Q: What is the target, and where does the starting antibody sit on it?

A: The target is ClpS, the Clp protease adaptor protein, from a Chlorobiota bacterium; the sequence may be one domain of it. ClpS helps deliver certain proteins to the Clp protease for degradation. All structures and binding effects discussed here are computed predictions, not laboratory results.

Target, ClpS: MFLMHSTEQAPDILEIYEIETVDSQNANGNGNVILFNDDYHTFDDVIVQILKATHCSIQKAEQYTWEVHNNGKSNVFQGSIVDCLFVSAVLEEIDLKTHIEY

Q: Here is the starting Fv, VH then VL, each numbered sequentially from its first residue.

Starting design: VH: EVQLVESGGGVVQPGGSLRLSCAASGFISSKDSMHWVRQAPGKGLEWVSVIRLRFNTKYYADSVKGRFSISRDDSKNSLYLQMNSLRTEDTALYYCAKADNGVRLGSKGFSYEMDVWGQGTTVTVSS VL: QSVLTQPPSASGTPGQRVTISCSGSSSNIVLNAVNWYQQLPGTAPKLLIYSTNKRPSGVPDRFSGSKSGTSASLAISGLQSEDEADYYCAAPYGIGTEVFGGGTKLTVL

Structure prediction before any mutation:
């Protein structure tokens, strides 16, 4: 639901992002966030960051981390492009390498 | 200084159950993992199960999956192995081990560095 | 299920260099670090080599590890009588699990 604002002024950035995020979460997207292997991070660092970024189960986050290690990459998130950008940004906070497939 | 002491072994018939315990003394990091490793008489080491302590995630060897369950009790600093539907090939000395888990991703690879072991507890499955 | 293959036995005389092989595959030895464990008669295993080629504190430098392709190797130089033991390689397998090699009984003649 868009909150009714009687002004012609644009909403503040938090209101704009909140509205766009709600709309994007209600639409199925074709975006994928691919996480790549590296020689720097520990398994636990990656597991924690996947949990933070995607809110998936711990079991799933650990599975993705093993997939990154075993296969060089893992598709750790599917959703709208807006959600993928957010997930990728959170993963990259600790210099993990990501790619968004759309 | 970490020390591990296993207990709960014994003699059971096929199809029976046993619960092994591993009491730890000293500090165990939440980043460590705890393992069960068994050794049948005159045979080599066989990895059985792990619990990764930080996330409480559990894995099992195919030979025991669905029959064995690993667990822990942090208040008692203890690790357990519930063994159900026991078979004669489960007869072994069961070790508890602690592994340090500091290995990075990529070309350096992962390993379970089992640097602390208990003395083992004997399980005999026979009719 | 031993997916890591070791020779069942090895031997040498004091002062010699002995190597113990551990043959695996791309899914275990290539992807992962290899550990080695020493088991003296009647005792629990002891971590001897970790991260393929590193020694824990207290392990003499005559023990060394390496890997090449799908094989890992433990070398013992300056062989001593107390080195008579069983030796196991180990590596992760699949998702979250571990495997040991079949073990090698080292005899010091």
């Amino acid at each position: 639901m868009f909150l009714m604002h009687s002004t012609e002024q644009a909403p503040d950035i938090l209101e704009i992002y909140e509205i766009e995020t709600v709309d994007s979460q209600n639409a199925n997207g074709n975006g994928n966030v691919i996480l790549f292997n590296d020689d720097y991070h520990t398994f636990d660092d990656v597991i924690v960051q996947i949990l933070k970024a995607t809110h998936c189960s711990i079991q799933k986050a650990e599975q993705y981390t093993w997939e990154v290690h075993n296969n060089g990459k893992s598709n750790v998130f599917q959703g709208s492009i807006v959600d993928c950008l957010f997930v990728s940004a959170v993963l990259e906070e600790i210099d993990l390498k990501t790619h968004i497939e759309y | 200084e970490v020390q591990l002491v296993e207990s709960g072994g014994g003699v059971v018939q096929p199809g029976g159950s046993l619960r092994l315990s591993c009491a730890a003394s000293g500090f165990i990091s939440s980043k460590d993992s705890m393992h069960w490793v068994r050794q049948a008489p005159g045979k080599g080491l066989e990895w059985v199960s792990v619990i990764r302590l930080r996330f409480n995630t559990k894995y099992y060897a195919d030979s025991v999956k669905g029959r064995f369950s690993i667990s822990r009790d942090d208040s008692k600093n203890s690790l357990y192995l519930q063994m159900n539907s026991l078979r004669t090939e489960d007869t072994a000395l069961y070790y508890c081990a602690k592994a340090d888990n500091g290995v990075r991703l990529g070309s350096k690879g992962f390993s379970y560095e089992m640097d602390v072991w208990g003395q083992g507890t004997t399980v005999t499955v026979s009719s | 299920q031993s997916v890591l293959t070791q020779p069942p036995s090895a031997s040498g005389t004091p002062g010699q260099r002995v190597t113990i092989s551990c043959s695996g595959s791309s899914s275990n030895i290539v992807l992962n670090a290899v550990n080695w464990y020493q088991q003296l008669p009647g005792t629990a295993p002891k971590l001897l080599i970790y991260s393929t080629n590193k020694r824990p504190s207290g392990v003499p430098d005559r023990f060394s590890g390496s890997k090449s392709g799908t094989s890992a190797s433990l070398a013992i130089s300056g062989l001593q009588s107390e080195d008579e033991a069983d030796y196991y390689c180990a590596a992760p397998y699949g998702i979250g699990t571990e495997v040991f090699g079949g073990g090698t009984k080292l005899t010091v003649l």

How is it placed?

A: Binder residues carry the label VH or VL; the rest belong to the target. The modelled site combines a loop, Asn37 to Thr42, with helical residues from Phe43 to Ile58 and from Glu62 to Asn70. In CDR-H2, VH Arg52 forms salt bridges with Asp44 and Glu62, VH Phe55 packs against Asp44, Ile47, Val48 and Ile58, and VH Thr57 and VH Tyr59 hydrogen-bond to Glu62. CDR-H3 runs along the loop: VH Leu105 pairs backbone to backbone with His41, and VH Phe110 rests on Phe43 and Trp66. The light chain covers Trp66, His69 and Asn70.

Q: The first step joins VH Thr57→Arg in CDR-H2 with VH Gly102→Asn in CDR-H3. What happens?

A: The predicted effect is neutral, so the template stays as it is. VH Thr57 hydrogen-bonds to Glu62; VH Arg57 makes a salt bridge with it instead and also reaches Ile58. VH Asn102 makes no lasting contact. VH Arg52 stops packing on Glu62, which may offset the new charge pair.

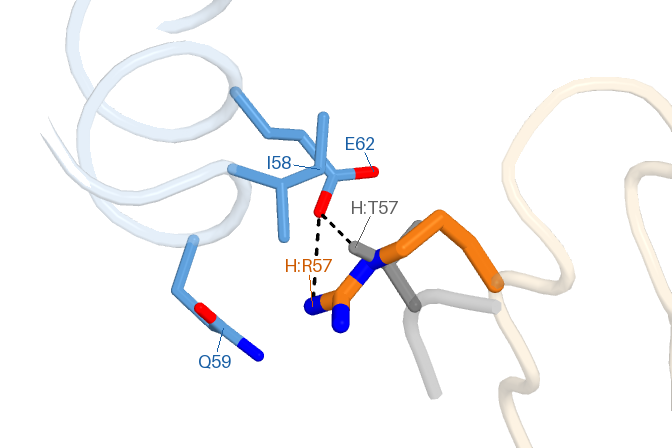
VH Thr57→Arg, old side chain gray and new one orange, near target residues Ile58, Gln59 and Glu62 in blue. Dashes in these pictures mark polar contacts in a single prediction; the description keeps to bonds found in a majority of the models.

Q: Next come VH Gly106→Ser in CDR-H3 and VL Leu31→Ile in CDR-L1. How does the pair fare?

A: It is predicted to improve binding by a large margin, and both mutations enter the template. VH Gly106 has backbone hydrogen bonds to Asn37 and Asp38; VH Ser106 has one to His69 instead. VL Ile31 keeps what VL Leu31 has, a backbone hydrogen bond to His69 and packing on Asn70. VH Ser107 loses its backbone bond to Asp39. These contacts don't explain so large a gain, and the two mutations are not separated.

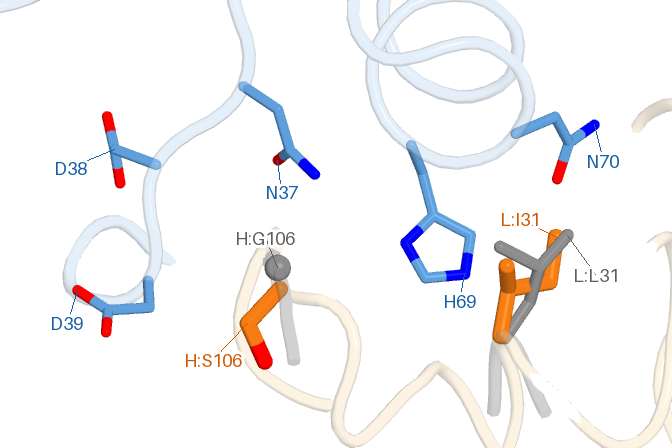
VH Gly106→Ser and VL Leu31→Ile, with target residues Asn37, Asp38, Asp39, His69 and Asn70.

Q: From that template, what do VH Val103→Ser in CDR-H3 and VL Gly96→Phe in CDR-L3 do?

A: Together they leave predicted binding about unchanged, and the template is kept. VL Gly96 has only a marginal contact with Trp66, whereas VL Phe96 packs on Phe43, Glu62 and Trp66. VH Ser103 gains a backbone pairing with Phe43. The binder shifts, however, and VH Arg54 loses its salt bridge with Asp44. The new aromatic contact may be balanced by that loss.

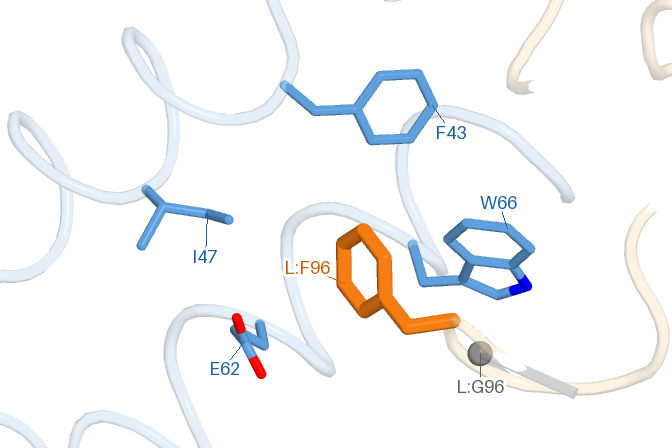
VL Gly96→Phe, with target residues Phe43, Ile47, Glu62 and Trp66.

Q: Now VH Thr57→Ser is paired with VH Arg104→Leu in CDR-H3. What is the outcome?

A: The predicted effect is strongly negative; the template does not change. VH Ser57 keeps the hydrogen bond to Glu62 but loses packing on Ile58, Gln59 and Glu62. VH Arg104 packs on His41, while VH Leu104 makes only glancing contacts along the loop. VH Arg54 also loses its salt bridge with Asp44, and VL Pro92 its packing on Trp66. This broad loosening may underlie the drop, but the step cannot say which mutation causes it.

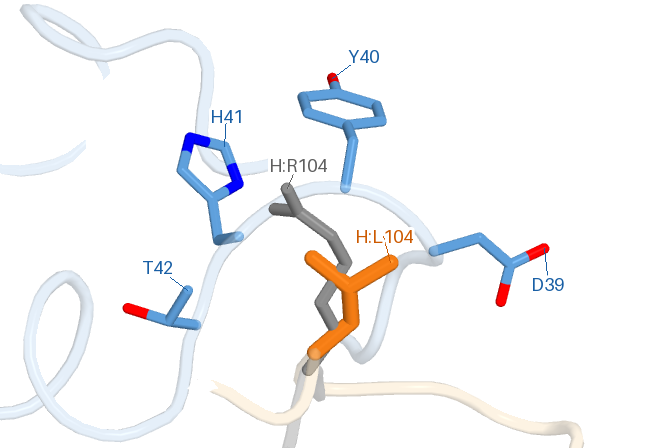
VH Arg104→Leu, with target residues Asp39, Tyr40, His41 and Thr42.

Q: The following step has four mutations: VH Arg52→Leu, VH Ser107→Asp, VH Phe110→Ile and VL Gly96→Gln. Does the design tolerate them?

A: No, they are predicted to impair binding severely, and the template stands. The model finds no placement it can trust, so the new contacts cannot be read. In the template, VH Arg52 bridges Asp44 and Glu62, and VH Phe110 packs on Phe43 and Trp66; VH Ser107 and VL Gly96 contribute little. One likely factor is that leucine has no charge to offer the two acids.

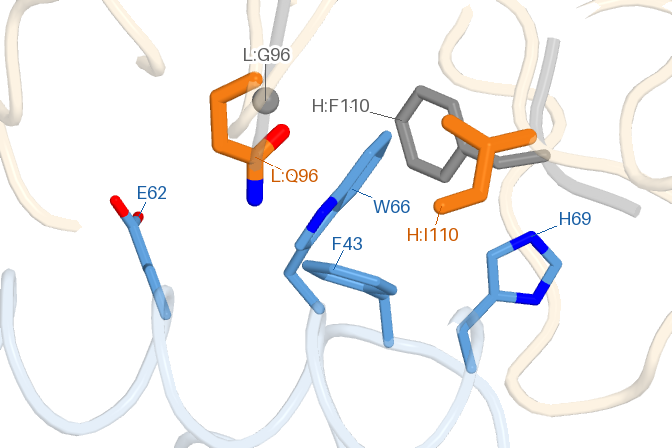
VH Phe110→Ile and VL Gly96→Gln, with target residues Phe43, Glu62, Trp66 and His69.

Q: And VH Tyr59→Gly/VH Arg104→Val with VL Ile31→Leu/VL Ile95→Arg?

A: Again the predicted effect is negative and large, with no reliable placement; nothing is carried forward. What is at stake is VH Tyr59 against Glu62, VH Arg104 against His41, and VL Ile95 against Gln63 and Trp66. Glycine has no side chain to pack at position 59, which plausibly hurts, though four simultaneous mutations hide each one's share.

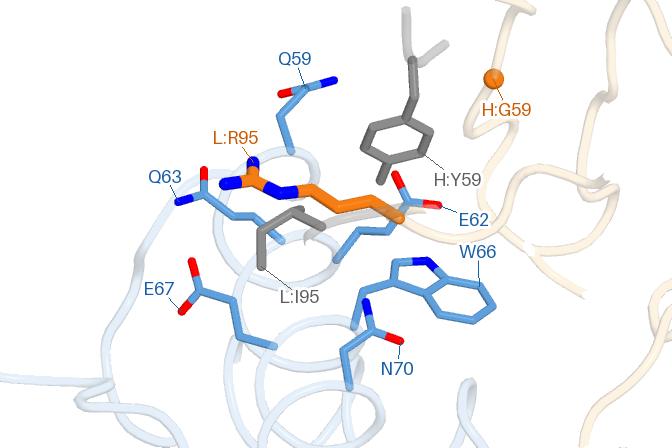
VL Ile95→Arg and VH Tyr59→Gly, with target residues Gln59, Glu62, Gln63, Trp66, Glu67 and Asn70.

Q: What about VH Lys58→Tyr/VH Phe110→Met with VL Pro92→Ile/VL Gly94→Leu?

A: This step is predicted to impair binding, plainly but less drastically, so the template remains. Most contacts survive: the backbone bonds of VH residue 58 to Gln59 and of VL residue 94 to Asn70 persist, and VL Ile92 still packs on Trp66. VH Met110 keeps Phe43 and Trp66 and adds His69, while VH Tyr59 gains a hydrogen bond to Trp66. The contacts do not account for the decline.

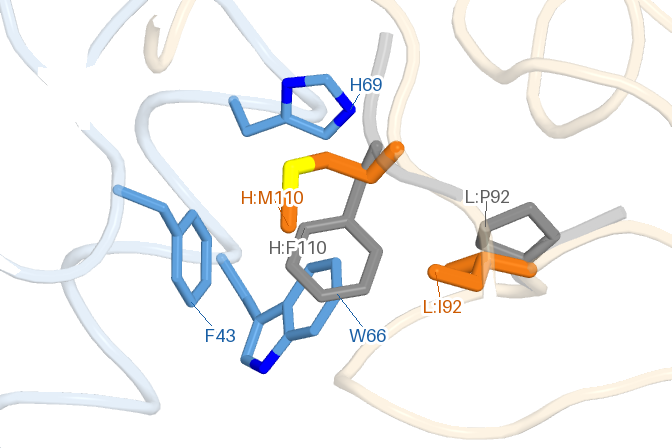
VH Phe110→Met and VL Pro92→Ile, with target residues Phe43, Trp66 and His69.

Q: Two charges come next, VH Tyr59→Arg and VL Gly96→Asp. How do they do?

A: Badly: the predicted effect is negative and large, and the template is unchanged. VH Arg59 swaps packing on Glu62 for a salt bridge with it, but VL Asp96 places a second negative charge close to that same residue. The binder shifts, and VH Arg52 loses its salt bridge with Glu62, as does VH Arg54 with Asp44. Repulsion between VL Asp96 and Glu62 is a reasonable suspect.

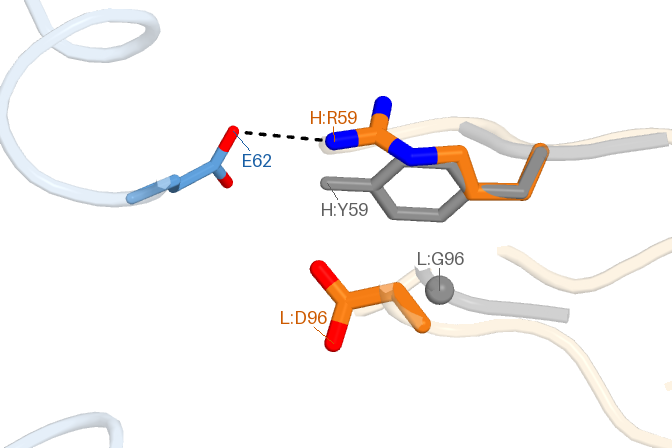
VH Tyr59→Arg and VL Gly96→Asp, with the old binder laid onto the new pose and target residue Glu62 shown.

Q: What follows from VH Arg54→Gln in CDR-H2 together with VH Val103→Ile in CDR-H3?

A: A large predicted loss of binding follows, and neither mutation is kept. VH Gln54 still packs on Asp44 but, being uncharged, cannot keep the salt bridge. VH Ile103 gains packing and a backbone pairing with Phe43. Elsewhere, VL Pro92 comes away from Trp66. The missing charge pair may contribute, but the earlier shift that also breaks it costs nothing overall, so it is unlikely to be the whole story.

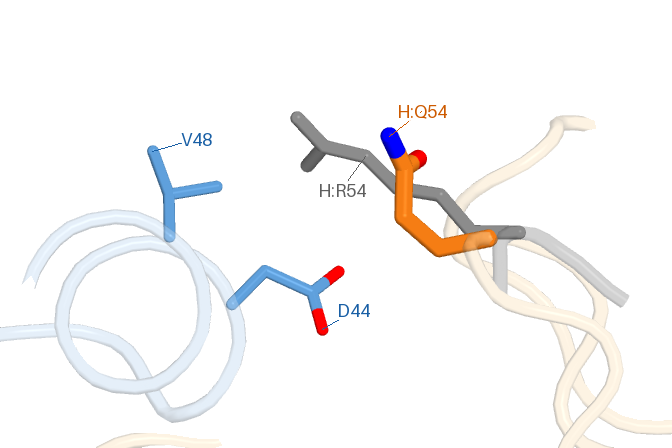
VH Arg54→Gln, with target residues Asp44 and Val48.

Q: The next step combines VH Lys58→Tyr/VH Tyr59→Leu/VH Ser106→Asp with VL Pro92→Ser. Is it better or worse?

A: Much worse by prediction, so the template holds. VH Asp106 gives up the backbone bond to His69, pairs backbone to backbone with Asp38 and packs on Asp39. VH Tyr58, VH Leu59 and VL Ser92 all lack steady contacts, and VH Arg52 loses its salt bridge with Asp44. Putting a negative charge beside the acidic loop may be part of the problem, but the combination prevents a firm assignment.

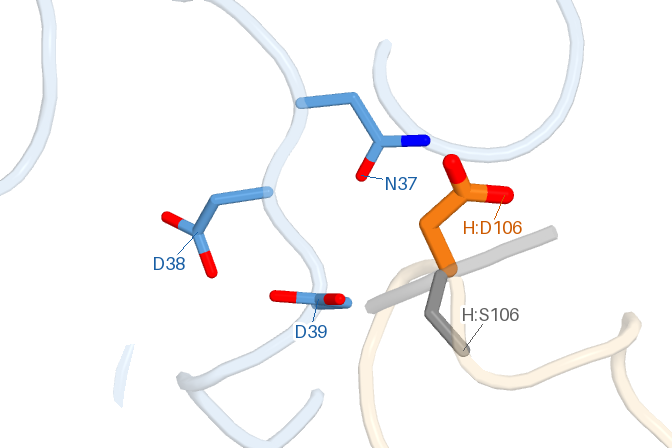
VH Ser106→Asp, with target residues Asn37, Asp38 and Asp39.

Q: How about VH Phe55→Ile in CDR-H2 with VL Asn32→Glu in CDR-L1?

A: The pair is predicted to impair binding strongly and is not adopted. VH Phe55 covers Asp44, Ile47, Val48 and Ile58; VH Ile55 keeps only the first two. VL Glu32 retains the hydrogen bond to His69 and packs on it as well. As the binder shifts, VH Arg54 trades its salt bridge with Asp44 for one with Asp45. The smaller isoleucine probably fills the greasy patch less well.

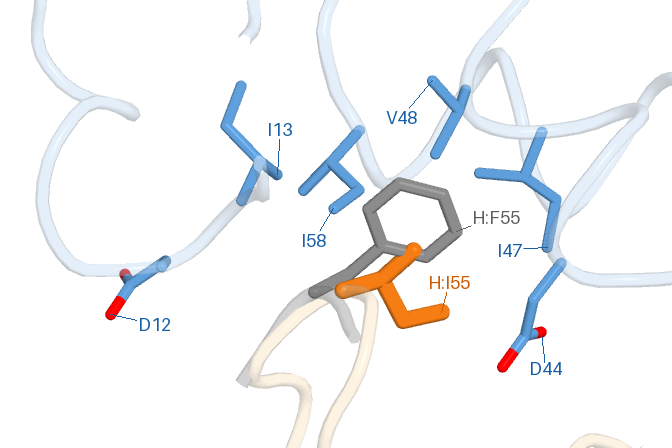
VH Phe55→Ile, with the old binder laid onto the new pose and target residues Asp12, Ile13, Asp44, Ile47, Val48 and Ile58.

Q: Then come VH Thr57→Ser/VH Val103→Ser with VL Ile95→Val/VL Gly96→Phe. What does the model say?

A: The predicted effect is positive, a plain gain, and all four mutations join the template. VL Phe96 packs on Phe43, Ile47, Glu62 and Trp66, where glycine offers almost nothing. VL Val95 stays on Trp66 and exchanges Gln63 for Glu62. VH Ser57 keeps its hydrogen bond to Glu62, and VH Ser103 still contributes little. There are losses too, including the backbone bond from VL Gly94 to Asn70. The added aromatic surface probably helps, but VL Phe96 with VH Ser103 alone is neutral earlier, so the credit belongs to the set.

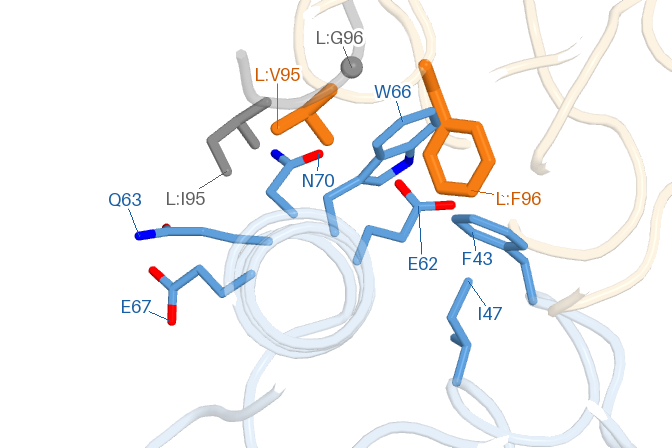
VL Ile95→Val and VL Gly96→Phe, with target residues Phe43, Ile47, Glu62, Gln63, Trp66, Glu67 and Asn70.

Q: With that new template, what do VH Phe55→Arg and VH Phe110→Ile do?

A: They are predicted to impair binding greatly, and the template is retained. The binder lands elsewhere: VH Arg55 hydrogen-bonds to the backbone of Pro11 and packs on Glu15, while VH Ile110 rests on Ile19. Both phenylalanines' original contacts are gone. A charged arginine is likely a poor match for the patch of Ile47, Val48, Leu51 and Ile58.

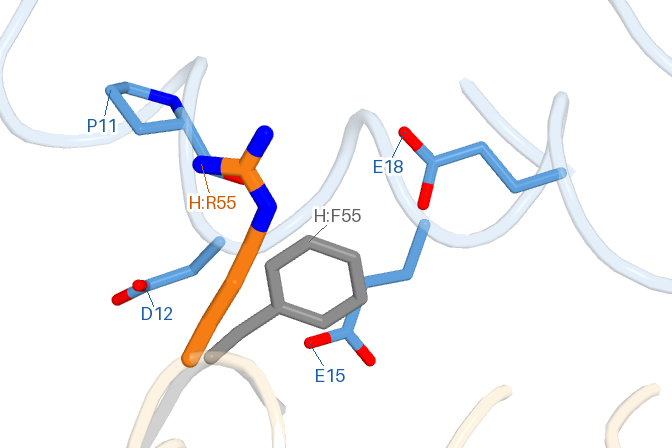
VH Phe55→Arg, with the old binder laid onto the new pose and target residues Pro11, Asp12, Glu15 and Glu18.

Q: And VH Leu105→Glu in CDR-H3 with VL Asn32→Trp in CDR-L1?

A: Predicted binding is plainly worse, and the template is kept. VH Leu105 pairs with the backbone of His41 and packs on Phe43 and Val46; VH Glu105 holds none of this. VL Trp32 loses the hydrogen bond to His69 but packs on Phe43, Trp66 and His69. A charged side chain probably suits leucine's greasy spot poorly, and the new tryptophan contacts do not make up the difference.

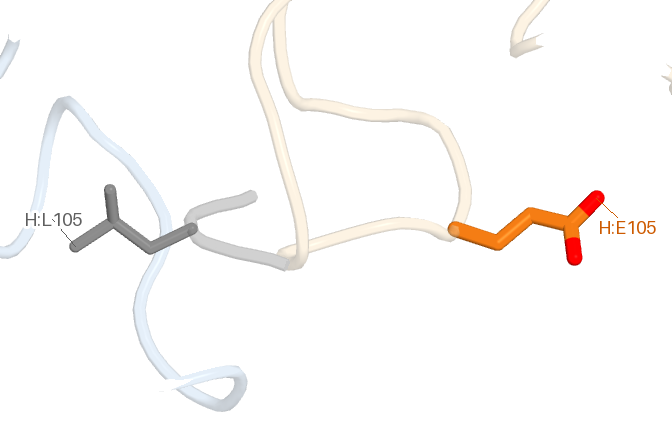
VH Leu105→Glu, with the old binder laid onto the new pose and no target residue close enough to be drawn.

Q: What becomes of VH Arg52→Tyr/VH Ser57→His, both in CDR-H2?

A: The predicted effect is negative and large, with no dependable placement, so neither is carried forward. In the template, VH Arg52 bridges Asp44 and Glu62, and VH Ser57 hydrogen-bonds to Glu62. Tyrosine cannot supply arginine's positive charge, a plausible reason for the loss, though the histidine is not tested apart from it.

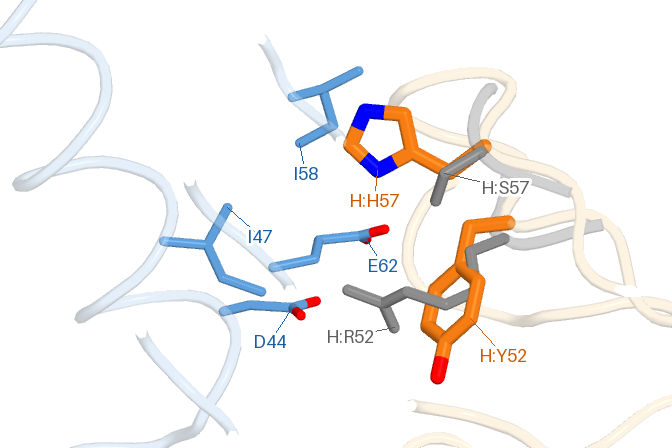
VH Ser57→His and VH Arg52→Tyr, with the variant laid onto the earlier design's pose and target residues Asp44, Ile47, Ile58 and Glu62.

Q: Which design is best overall?

A: The last template is. It carries VH Thr57→Ser/Val103→Ser/Gly106→Ser and VL Leu31→Ile/Ile95→Val/Gly96→Phe, and is predicted to bind far better than the start, with a confidently modelled interface.

Final design: VH: EVQLVESGGGVVQPGGSLRLSCAASGFISSKDSMHWVRQAPGKGLEWVSVIRLRFNSKYYADSVKGRFSISRDDSKNSLYLQMNSLRTEDTALYYCAKADNGSRLSSKGFSYEMDVWGQGTTVTVSS VL: QSVLTQPPSASGTPGQRVTISCSGSSSNIVINAVNWYQQLPGTAPKLLIYSTNKRPSGVPDRFSGSKSGTSASLAISGLQSEDEADYYCAAPYGVFTEVFGGGTKLTVL

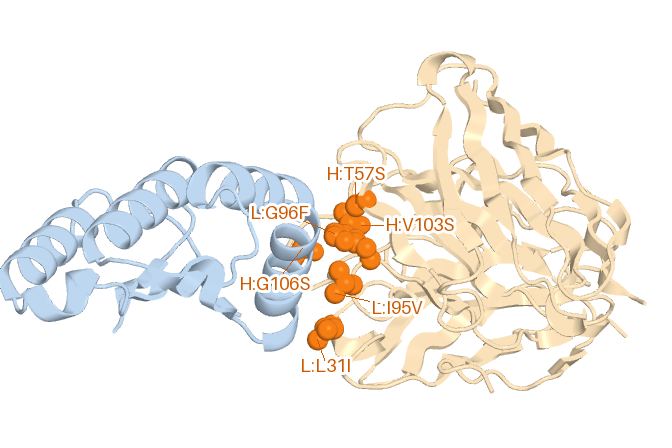
The whole final complex, with the target pale blue, the binder pale orange and the side chains that differ from the start as orange spheres.

Q: What, then, does this target want from a binder?

A: The predictions favor a positive charge at VH 52, facing Asp44 and Glu62; both uncharged replacements fare badly, though always in company. They favor large aromatics at VH 55, over Ile47, Val48, Leu51 and Ile58, and at VH 110, against Phe43 and Trp66. VH 59 seems best as tyrosine beside Glu62, since glycine, arginine and leucine all appear in failing sets. VH 105 suits a greasy leucine near Phe43 and Val46, and VH 104 an arginine near His41.

Along the loop, a small serine at VH 106 belongs to the largest gain, while aspartate there appears in a losing set. At VH 57, a small side chain that hydrogen-bonds to Glu62 is enough, though serine's record depends on its partners. On the light chain, the predictions favor isoleucine at 31, asparagine at 32 near His69, proline at 92, and valine at 95 with phenylalanine at 96 around Trp66.

What to avoid is negative charge near Glu62 or the Asp38 and Asp39 loop, and charge where VH Phe55 or VH Leu105 meets greasy surface. Because every step changes at least two residues, these are leanings from combinations, not proven single-residue effects.